The binder, an antibody Fv, covers a patch of strands and adjoining loops on a single-stranded DNA-binding protein from an unclassified Crossiella. The patch mixes charged side chains with small nonpolar ones. All structures and effects described here are computed, not measured.

Target sequence, possibly a single domain: MLGDTMITLIGELVADPELRKTSTGTPVCNFTVTSPRRRYDRDAGCWQAALPLILRCTIWRGQAENFVASLREGDRLIVHGRLRPRTFTTSDGASRTALELEIAECGPSLLHSTAVPAPSHVHDEQDIDVDDDTQGHR

Starting Fv: VH: QVQLQQSGPELVRPGVSVKISCKGSGYTFSNYRMHWVKQSHAESLEWIGVILPYINFINYNQKFKDKATMTVDISSSTAYLELARLTSEDSAIYYCARREYGEHYLDYWGQGTLVTVSS VL: DIVMTQTPKFLLVSAGDKVTITCKASQSVSVHLTWYQQKPGQSPKLLIYYGSKRAAGVPDRFTGSGYGTDFTFTISTVQAEDLAVYFCQQSRGTPYTFGGGTKVEIK

A model of the two together, with the target as the first chain:
């Protein structure tokens, strides 16, 4: 997509992911990735906490199902996707904009843990609109 | 030199609330998740929930959502557990325990806070 | 909730005996199974994480094995200071859940 800003973030999954379906039956999972930050304070001679990175993410379809089956609260993960603005209204009526990440790909981090891939589960019949990834028309 | 120091024992009457504390030292408080665990007797441990200090995110065990309130004060590196409307069933030892970023086990536990609800 | 069934509840053994404790989960917890030791009057202490990894400073006589639903904890040659209650705990899903504990007494 022209004009898309793609980023990669490494962080920790904030809560157990939940699989939801849209009104048309499309699987989706919303989740939050956070990355604690530290900076060295030269005056104090030690590391101190800084504001963490917090990014709301959306993952779709079969990857959402695999995500919910694979990752859990506290897991370190790598996410890659498209930054998107999201406009919402606060309880006092103000309009605000936040950045969200639409996930293209993600996976568990192997920096401190191992992982054993398993095959995807068989989809529910209602998830038949998965893009035809025959690789024949790329 | 990691320490999780909990507040002292509480002896209270039914219907009262109690707030216990857990002060972390020897590590970067905001890089760890804080868990609370109830021990009703020697062989009964129950997970109360987890709080993420740096984003103030909380996940309660549904069993405790109307009983327990978890909060943190990052500036003092202290986590709090408040227990409301105490009954004799709330008499237990309450532990704080931390979990390292990216890990799935509780590596350090506080010494425990005994709460006794007298009838 | 994932139910953790821990057996046996109680063991009376002699110093030097082998202790075996099992923990069965009601559904797969993958490797997310932890063993704690709680000596009398103390808080739980981490012994084994991810099913089989020993925490720093834990003696070689403590071992864990298993994957999925069936996990085993072993003390190869029990010593007097191993008198404690031992717990398994899963962290695959919230709420985290514990086994019912195994009290190990010596003599």
């Amino acid at each position: 997509m022209l004009g898309d800003t793609m980023i990669t973030l490494i962080g920790e999954l904030v809560a157990d992911p939940e699989l939801r379906k849209t009104s048309t039956g499309t699987p989706v999972c919303n989740f939050t990735v956070t990355s604690p930050r530290r900076r060295y304070d030269r005056d104090a001679g030690c590391w101190q906490a800084a504001l963490p990175l917090i990014l709301r993410c959306t993952i779709w379809r079969g990857q959402a199902e695999n995500f919910v089956a694979s990752l859990r609260e506290g897991d370190r993960l790598i996410v890659h996707g498209r930054l998107r603005p999201r406009t919402f209204t606060t309880s006092d009526g103000a309009s605000r904009t936040a950045l969200e990440l639409e996930i293209a790909e993600c996976g568990p981090s192997l920096l401190h843990s191992t992982a054993v891939p398993a095959p995807s589960h068989v989809h529910d019949e209602q998830d038949i609109d998965v893009d035809d990834d025959t690789q024949g028309h790329r | 030199q990691v320490q999780l120091q909990q507040s002292g024992p509480e002896l209270v009457r039914p219907g009262v609330s109690v707030k216990i504390s857990c002060k972390g030292s020897g590590y970067t408080f905001s890089n760890y998740r804080m868990h609370w665990v109830k021990q009703s007797h020697a062989e009964s441990l129950e997970w109360i929930g987890v709080i993420l200090p740096y984003i103030n995110f909380i996940n309660y065990n549904q069993k405790f959502k109307d009983k327990a309130t978890m909060t943190v004060d990052i500036s003092s590196s202290t986590a709090y557990l408040e227990l409301a409307r105490l009954t004799s069933e709330d008499s237990a030892i309450y532990y704080c325990a931390r979990r390292e970023y990216g890990e799935h086990y509780l590596d350090y536990w506080g010494q425990g806070t005994l709460v006794t609800v007298s009838s | 909730d994932i139910v953790m069934t821990q057996t046996p509840k109680f063991l009376l053994v002699s110093a030097g005996d082998k202790v075996t404790i099992t923990c069965k989960a009601s559904q797969s917890v993958s490797v997310h199974l932890t063993w704690y030791q709680q000596k009398p009057g103390q808080s739980p202490k981490l012994l084994i994480y991810y099913g089989s990894k020993r925490a720093a400073g834990v003696p070689d006589r403590f071992t864990g094995s298993g994957y999925g639903t069936d996990f085993t904890f072993t003390i190869s040659t029990v010593q007097a200071e191993d008198l404690a209650v031992y717990f398994c705990q899963q962290s695959r899903g919230t709420p985290y859940t514990f086994g019912g504990g195994t009290k190990v007494e010596i003599k």

Numbering is sequential along each chain and follows no antibody scheme. Each mutant is made from, and compared with, the best design so far, called the template.

## Mutant 1: heavy-chain R99Y

Heavy-chain Arg99, in CDR-H3, forms a salt bridge with target Glu73. Tyrosine here is predicted to diminish binding. The mutant has no reliable pose, but loss of the charge pair is a plausible cause.

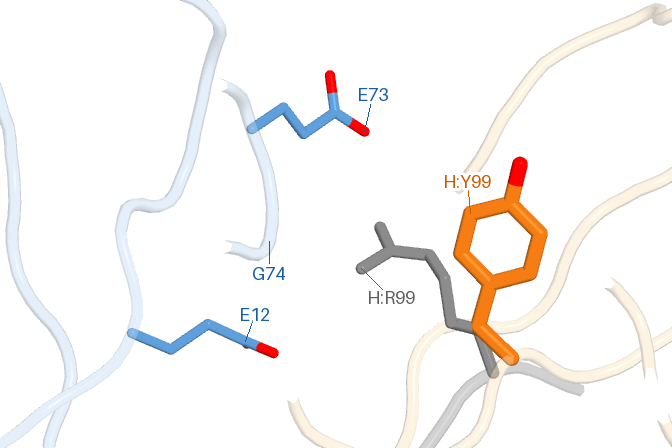
Heavy-chain R99Y near target Glu12, Glu73 and Gly74, with the old side chain gray, the new one orange and the target blue. In every panel, a dashed line is a polar contact in that particular model; some don't hold up in repeat predictions, and the text doesn't count them.

## Mutant 2: heavy-chain R33N

In CDR-H1, heavy-chain Arg33 pairs with target Glu12 and Glu73 and hydrogen-bonds to the backbone of Leu13 and Val14. Predicted affinity falls with asparagine, and the complex cannot be modelled with confidence. A short, neutral amide probably lacks both the reach and the charge for this role.

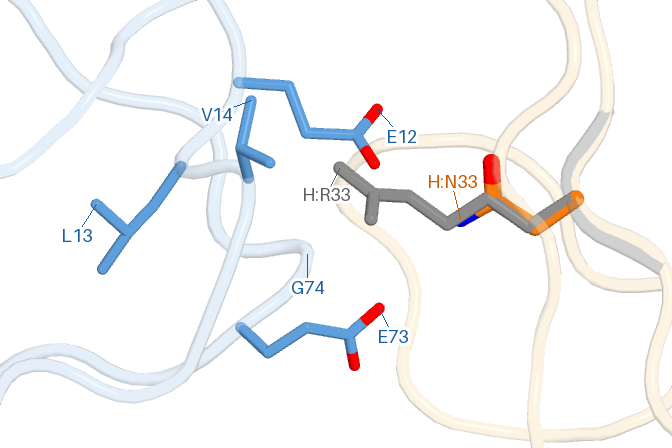
Heavy-chain R33N, laid onto the template's pose, with target Glu12, Leu13, Val14 and Glu73.

## Mutant 3: light-chain R92W

Light-chain Arg92, in CDR-L3, lies against target Arg72, bringing like charges together. The replacement is disfavored by the calculation, and the binder's placement is uncertain. Removing the apparent repulsion with a bulky ring is evidently not enough, and the contacts do not explain why.

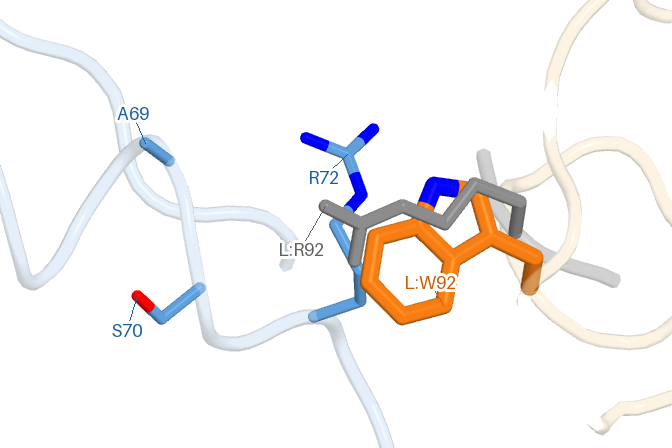
Light-chain R92W beside target Ala69, Ser70 and Arg72.

## Mutant 4: heavy-chain H104N

Heavy-chain His104, in CDR-H3, rests on target Gly74 and Asp75 and hydrogen-bonds to the latter. Predicted binding is weaker with asparagine, and no dependable pose emerges. An amide can also donate hydrogen bonds, so the ring's shape or reach may be what matters.

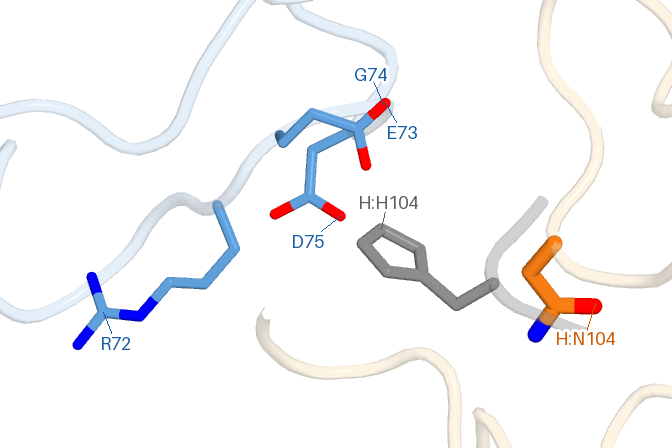
Heavy-chain H104N near target Gly74 and Asp75.

## Mutant 5: heavy-chain I55R/Y101N

Heavy-chain Ile55, in CDR-H2, touches target Val14, Pro52 and Ile54. Heavy-chain Tyr101, in CDR-H3, covers target Glu12, Pro36 and Arg76 and hydrogen-bonds to Arg76. The pair is predicted to be harmful and leaves the pose unresolved. Both replacements put polar groups where packing surface had been, and this mutant cannot separate their effects.

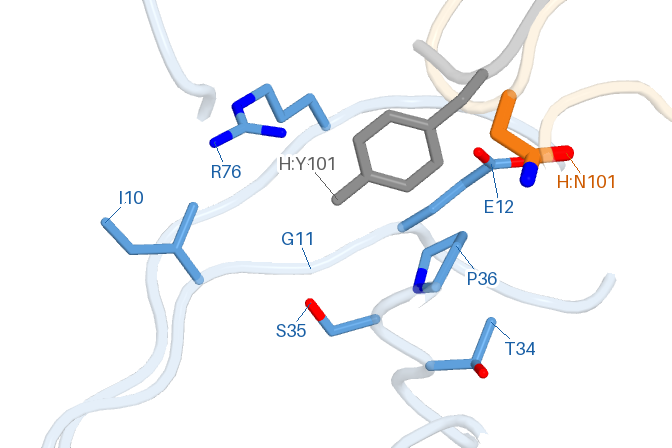
Heavy-chain Y101N in the double mutant, laid onto the template's pose, with target Glu12, Pro36 and Arg76.

## Mutant 6: heavy-chain G102N

The backbone of heavy-chain Gly102, in CDR-H3, hydrogen-bonds to target Glu12. Adding a side chain is predicted to diminish binding. No trustworthy pose is available, but the loop may need glycine's small size or flexibility to approach the glutamate.

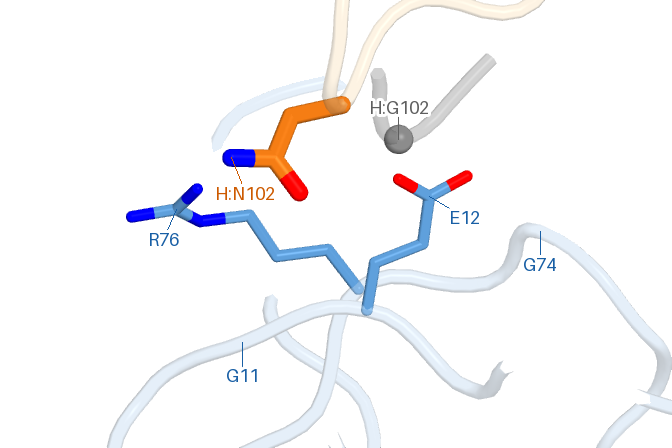
Heavy-chain G102N near target Gly11, Glu12, Gly74 and Arg76.

## Mutant 7: heavy-chain Y101N

This mutant replaces only heavy-chain Tyr101, the ring over target Glu12, Pro36 and Arg76. Predicted affinity falls, again without a well-defined complex. Y101N is therefore unfavorable even without I55R, probably because asparagine cannot cover the same surface.

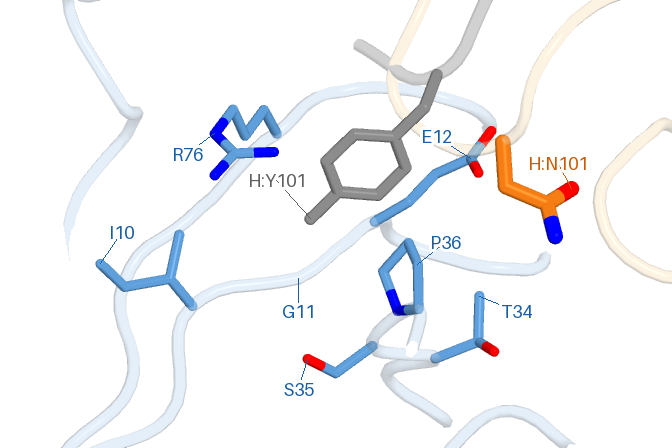
Heavy-chain Y101N alone, with target Glu12, Pro36 and Arg76.

## Mutant 8: heavy-chain L52K

Heavy-chain Leu52, in CDR-H2, makes a nonpolar contact with target Val14. Lysine is predicted to boost binding greatly, and this mutant becomes the template.

Heavy-chain Lys52 forms salt bridges with target Glu12 and Glu73, lies along Glu73 and hydrogen-bonds to the Val14 backbone. Heavy-chain Arg33 gives up its bonds to target Glu73 and Leu13 but keeps Glu12. Farther away, heavy-chain Glu103 and light-chain Lys53 engage target His112. The gain probably comes from placing a flexible cation where it can satisfy both carboxylates and a backbone carbonyl, which leucine cannot do.

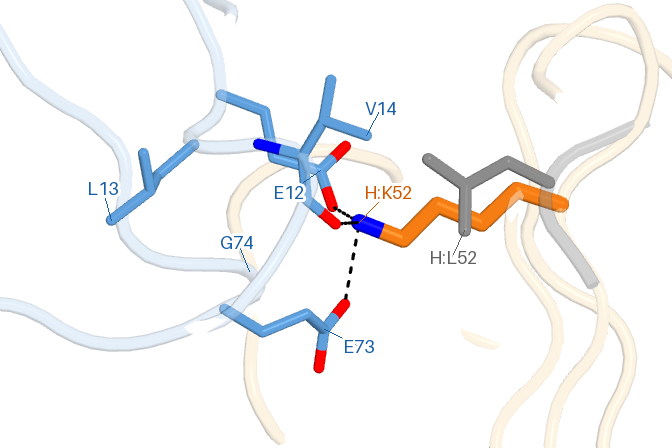
Heavy-chain L52K among target Glu12, Val14 and Glu73.

## Mutant 9: heavy-chain R33A

In the new template, heavy-chain Arg33 retains its salt bridge with target Glu12. Truncating it is predicted to be harmful. Alanine makes no lasting contact, and heavy-chain Tyr101 loses its hydrogen bond to target Arg76. New contacts from heavy-chain Ser30 and Asn31 do not compensate. The arginine appears to contribute even with Lys52 present.

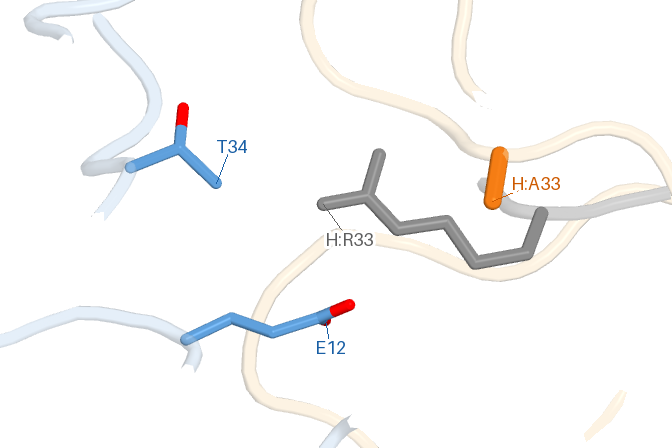
Heavy-chain R33A near target Glu12 and Thr34.

## Mutant 10: heavy-chain F57L

Heavy-chain Phe57, in CDR-H2, spans target Val14, Ala15 and Glu73. With leucine, predicted binding is weaker. The new side chain reaches only Val14, and the salt bridge from heavy-chain Lys52 to target Glu12 disappears. A broad ring may both cover this surface and help position the lysine.

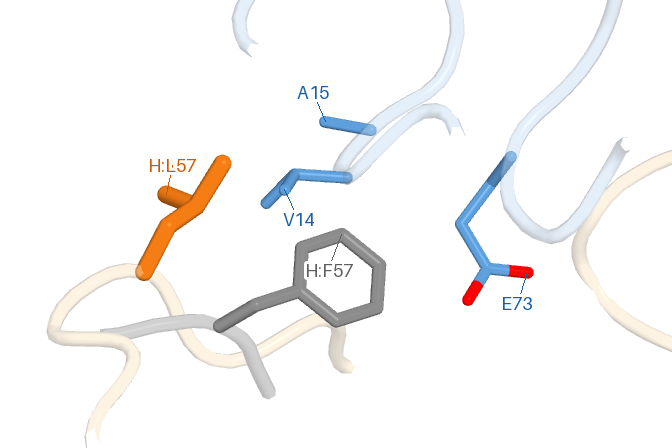
Heavy-chain F57L against target Val14, Ala15 and Glu73.

## Mutant 11: heavy-chain F57Y/light-chain V31F

Heavy-chain Phe57 sits on target Val14, Ala15 and Glu73, while light-chain Val31, in CDR-L1, has no persistent contact. The combination is favored by the calculation, and both replacements enter the template.

Heavy-chain Tyr57 keeps the same partners, and light-chain Phe31 reaches target Ser113. Light-chain His32 gains a hydrogen bond to target Arg72, while light-chain Lys53 loses its bond to target His112. Added contact at the edge of the site could explain the gain, but neither replacement is tested alone.

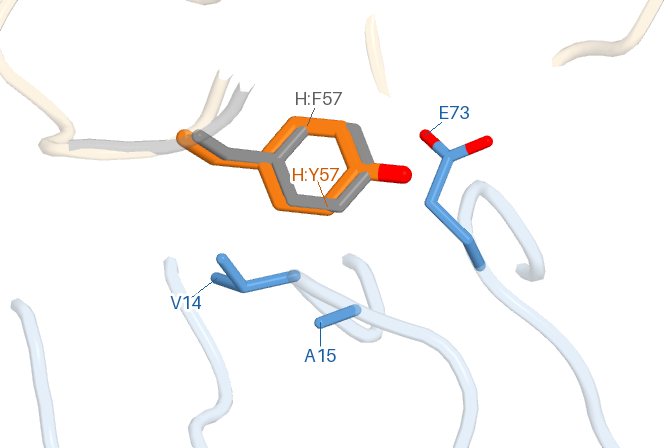
Heavy-chain F57Y in the double mutant, with target Val14, Ala15 and Glu73.

## Mutant 12: heavy-chain Y57T

Heavy-chain Tyr57 now covers target Val14, Ala15 and Glu73. Threonine is predicted to diminish binding. Like leucine, it touches only Val14, and heavy-chain Lys52 again loses its bridge to target Glu12. The shared pattern suggests that the position needs a ring more than a hydroxyl or simple hydrophobicity.

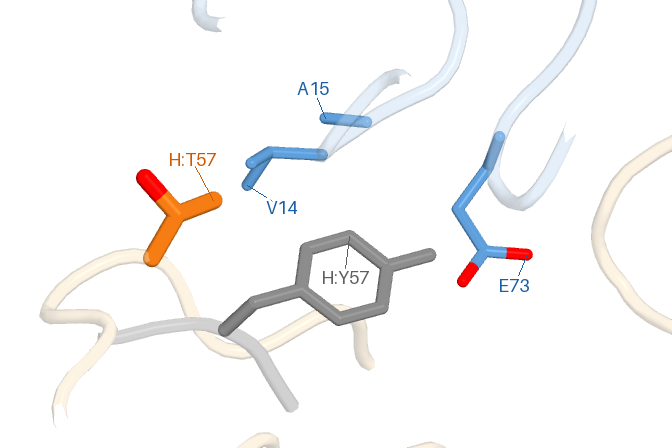
Heavy-chain Y57T beside target Val14, Ala15 and Glu73.

## Mutant 13: heavy-chain R33I/I55D

Heavy-chain Arg33 pairs with target Glu12, and heavy-chain Ile55 now nestles against target Val14 and Thr34. Predicted affinity falls sharply, and no credible pose remains. The mutant removes a cation from the acidic site and puts a carboxylate on a largely nonpolar surface. Either could be costly, and their shares are unknown.

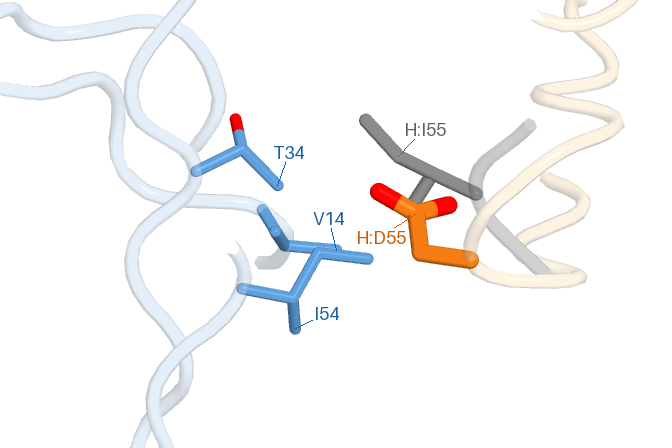
Heavy-chain I55D in the double mutant, with target Val14, Thr34 and Ile54.

## Mutant 14: heavy-chain Y101W

Heavy-chain Tyr101 lies on target Glu12 and Pro36 and hydrogen-bonds to Arg76. Tryptophan is predicted to be helpful and is carried forward.

The indole contacts target Gly11, Glu12, Pro36 and Arg76, without the hydrogen bond, and heavy-chain Tyr54 gains contact with target Ala50. Together with the asparagine result, this suggests that aromatic area matters more here than a polar bond. Glycine leaves room for a flat ring, and proline and arginine both pack well against one.

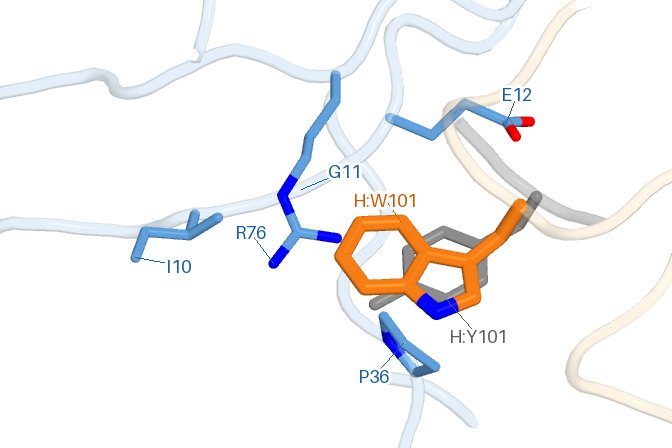
Heavy-chain Y101W over target Gly11, Glu12, Pro36 and Arg76.

## Mutant 15: heavy-chain Y54K

Heavy-chain Tyr54, in CDR-H2, leans on the target loop of Ala50, Leu51 and Pro52. Lysine here is disfavored by the calculation. It keeps only Pro52, and heavy-chain Lys52 loses its bonds to target Glu12 and Val14 as heavy-chain Arg33 takes up backbone contacts. This nonpolar loop offers no acidic partner, so the charge probably cannot repay the lost packing.

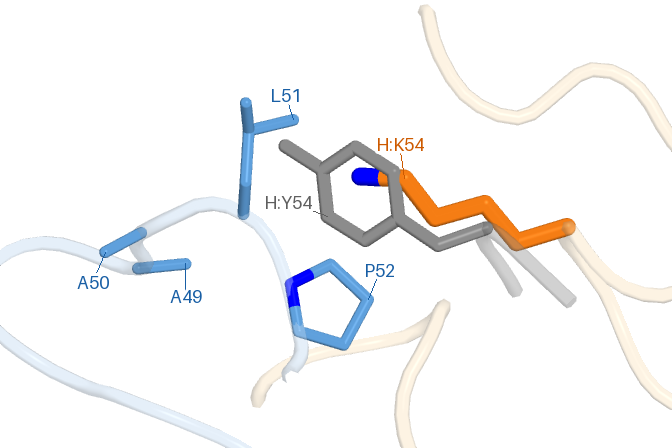
Heavy-chain Y54K along target Ala50, Leu51 and Pro52.

## Mutant 16: heavy-chain Y54F/R99K

Heavy-chain Tyr54 contacts target Ala50, Leu51 and Pro52, while heavy-chain Arg99 now bridges target Glu12 and Glu73. Predicted binding is weaker after these two conservative replacements. Heavy-chain Phe54 stays on the loop, trading Ala50 for Ala49, but heavy-chain Lys99 only grazes target Glu12 and Gly74. The lost salt bridges are the likelier cause, although the replacements are not tested separately.

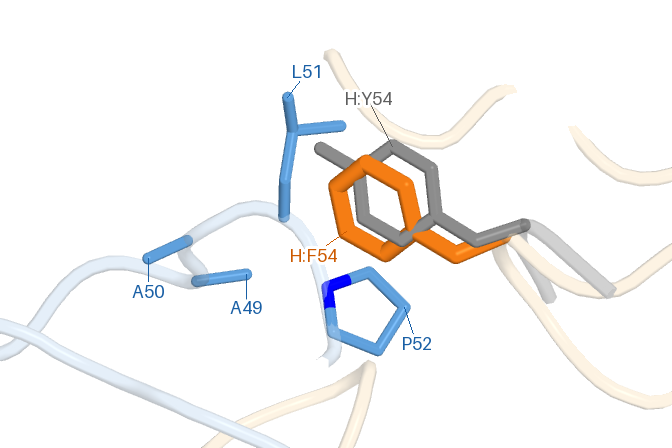
Heavy-chain Y54F in the double mutant, with target Ala49, Ala50, Leu51 and Pro52.

## Final design and preferences of the target

The best design is mutant 14, which carries heavy-chain L52K/F57Y/Y101W and light-chain V31F. Its interface is modelled with confidence, and its predicted binding is much stronger than that of the starting Fv.

Final Fv: VH: QVQLQQSGPELVRPGVSVKISCKGSGYTFSNYRMHWVKQSHAESLEWIGVIKPYINYINYNQKFKDKATMTVDISSSTAYLELARLTSEDSAIYYCARREWGEHYLDYWGQGTLVTVSS VL: DIVMTQTPKFLLVSAGDKVTITCKASQSVSFHLTWYQQKPGQSPKLLIYYGSKRAAGVPDRFTGSGYGTDFTFTISTVQAEDLAVYFCQQSRGTPYTFGGGTKVEIK

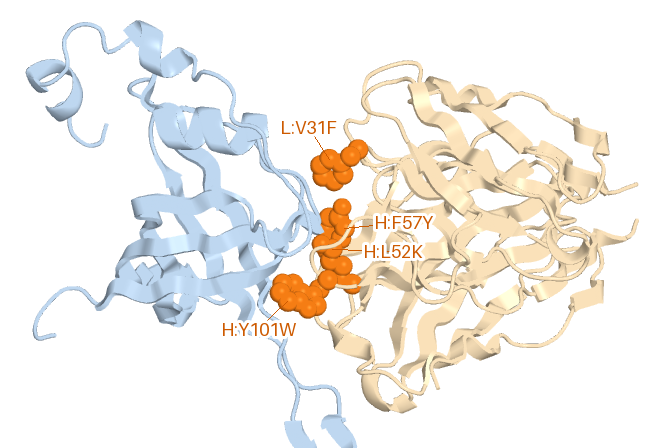
The final complex, with the target pale blue, the binder pale orange and side chains that differ from the start as orange spheres.

The predictions favor a cluster of cations around target Glu12 and Glu73. Heavy-chain Lys52 and Arg99 each bridge both glutamates, and heavy-chain Arg33 adds a bridge to Glu12. Beside them, the preferred heavy-chain residues are Gly102, whose backbone bonds to target Glu12, and His104, which bonds to target Asp75.

Around this polar center, the calculation favors broad rings: heavy-chain Trp101 over target Gly11, Pro36 and Arg76, heavy-chain Tyr57 over target Val14 and Ala15, and heavy-chain Tyr54 on the target's Ala50–Pro52 loop. Nonpolar heavy-chain Ile55 and aromatic light-chain Phe31 complete the rim, though their individual contributions are not isolated.

The predictions argue against neutralizing heavy-chain Arg33 or Arg99, shrinking the rings, adding a side chain at heavy-chain Gly102, or putting tryptophan at light-chain position 92. They also suggest keeping charges off the nonpolar rim, since added positive charge is favored only where it reaches the target's glutamates.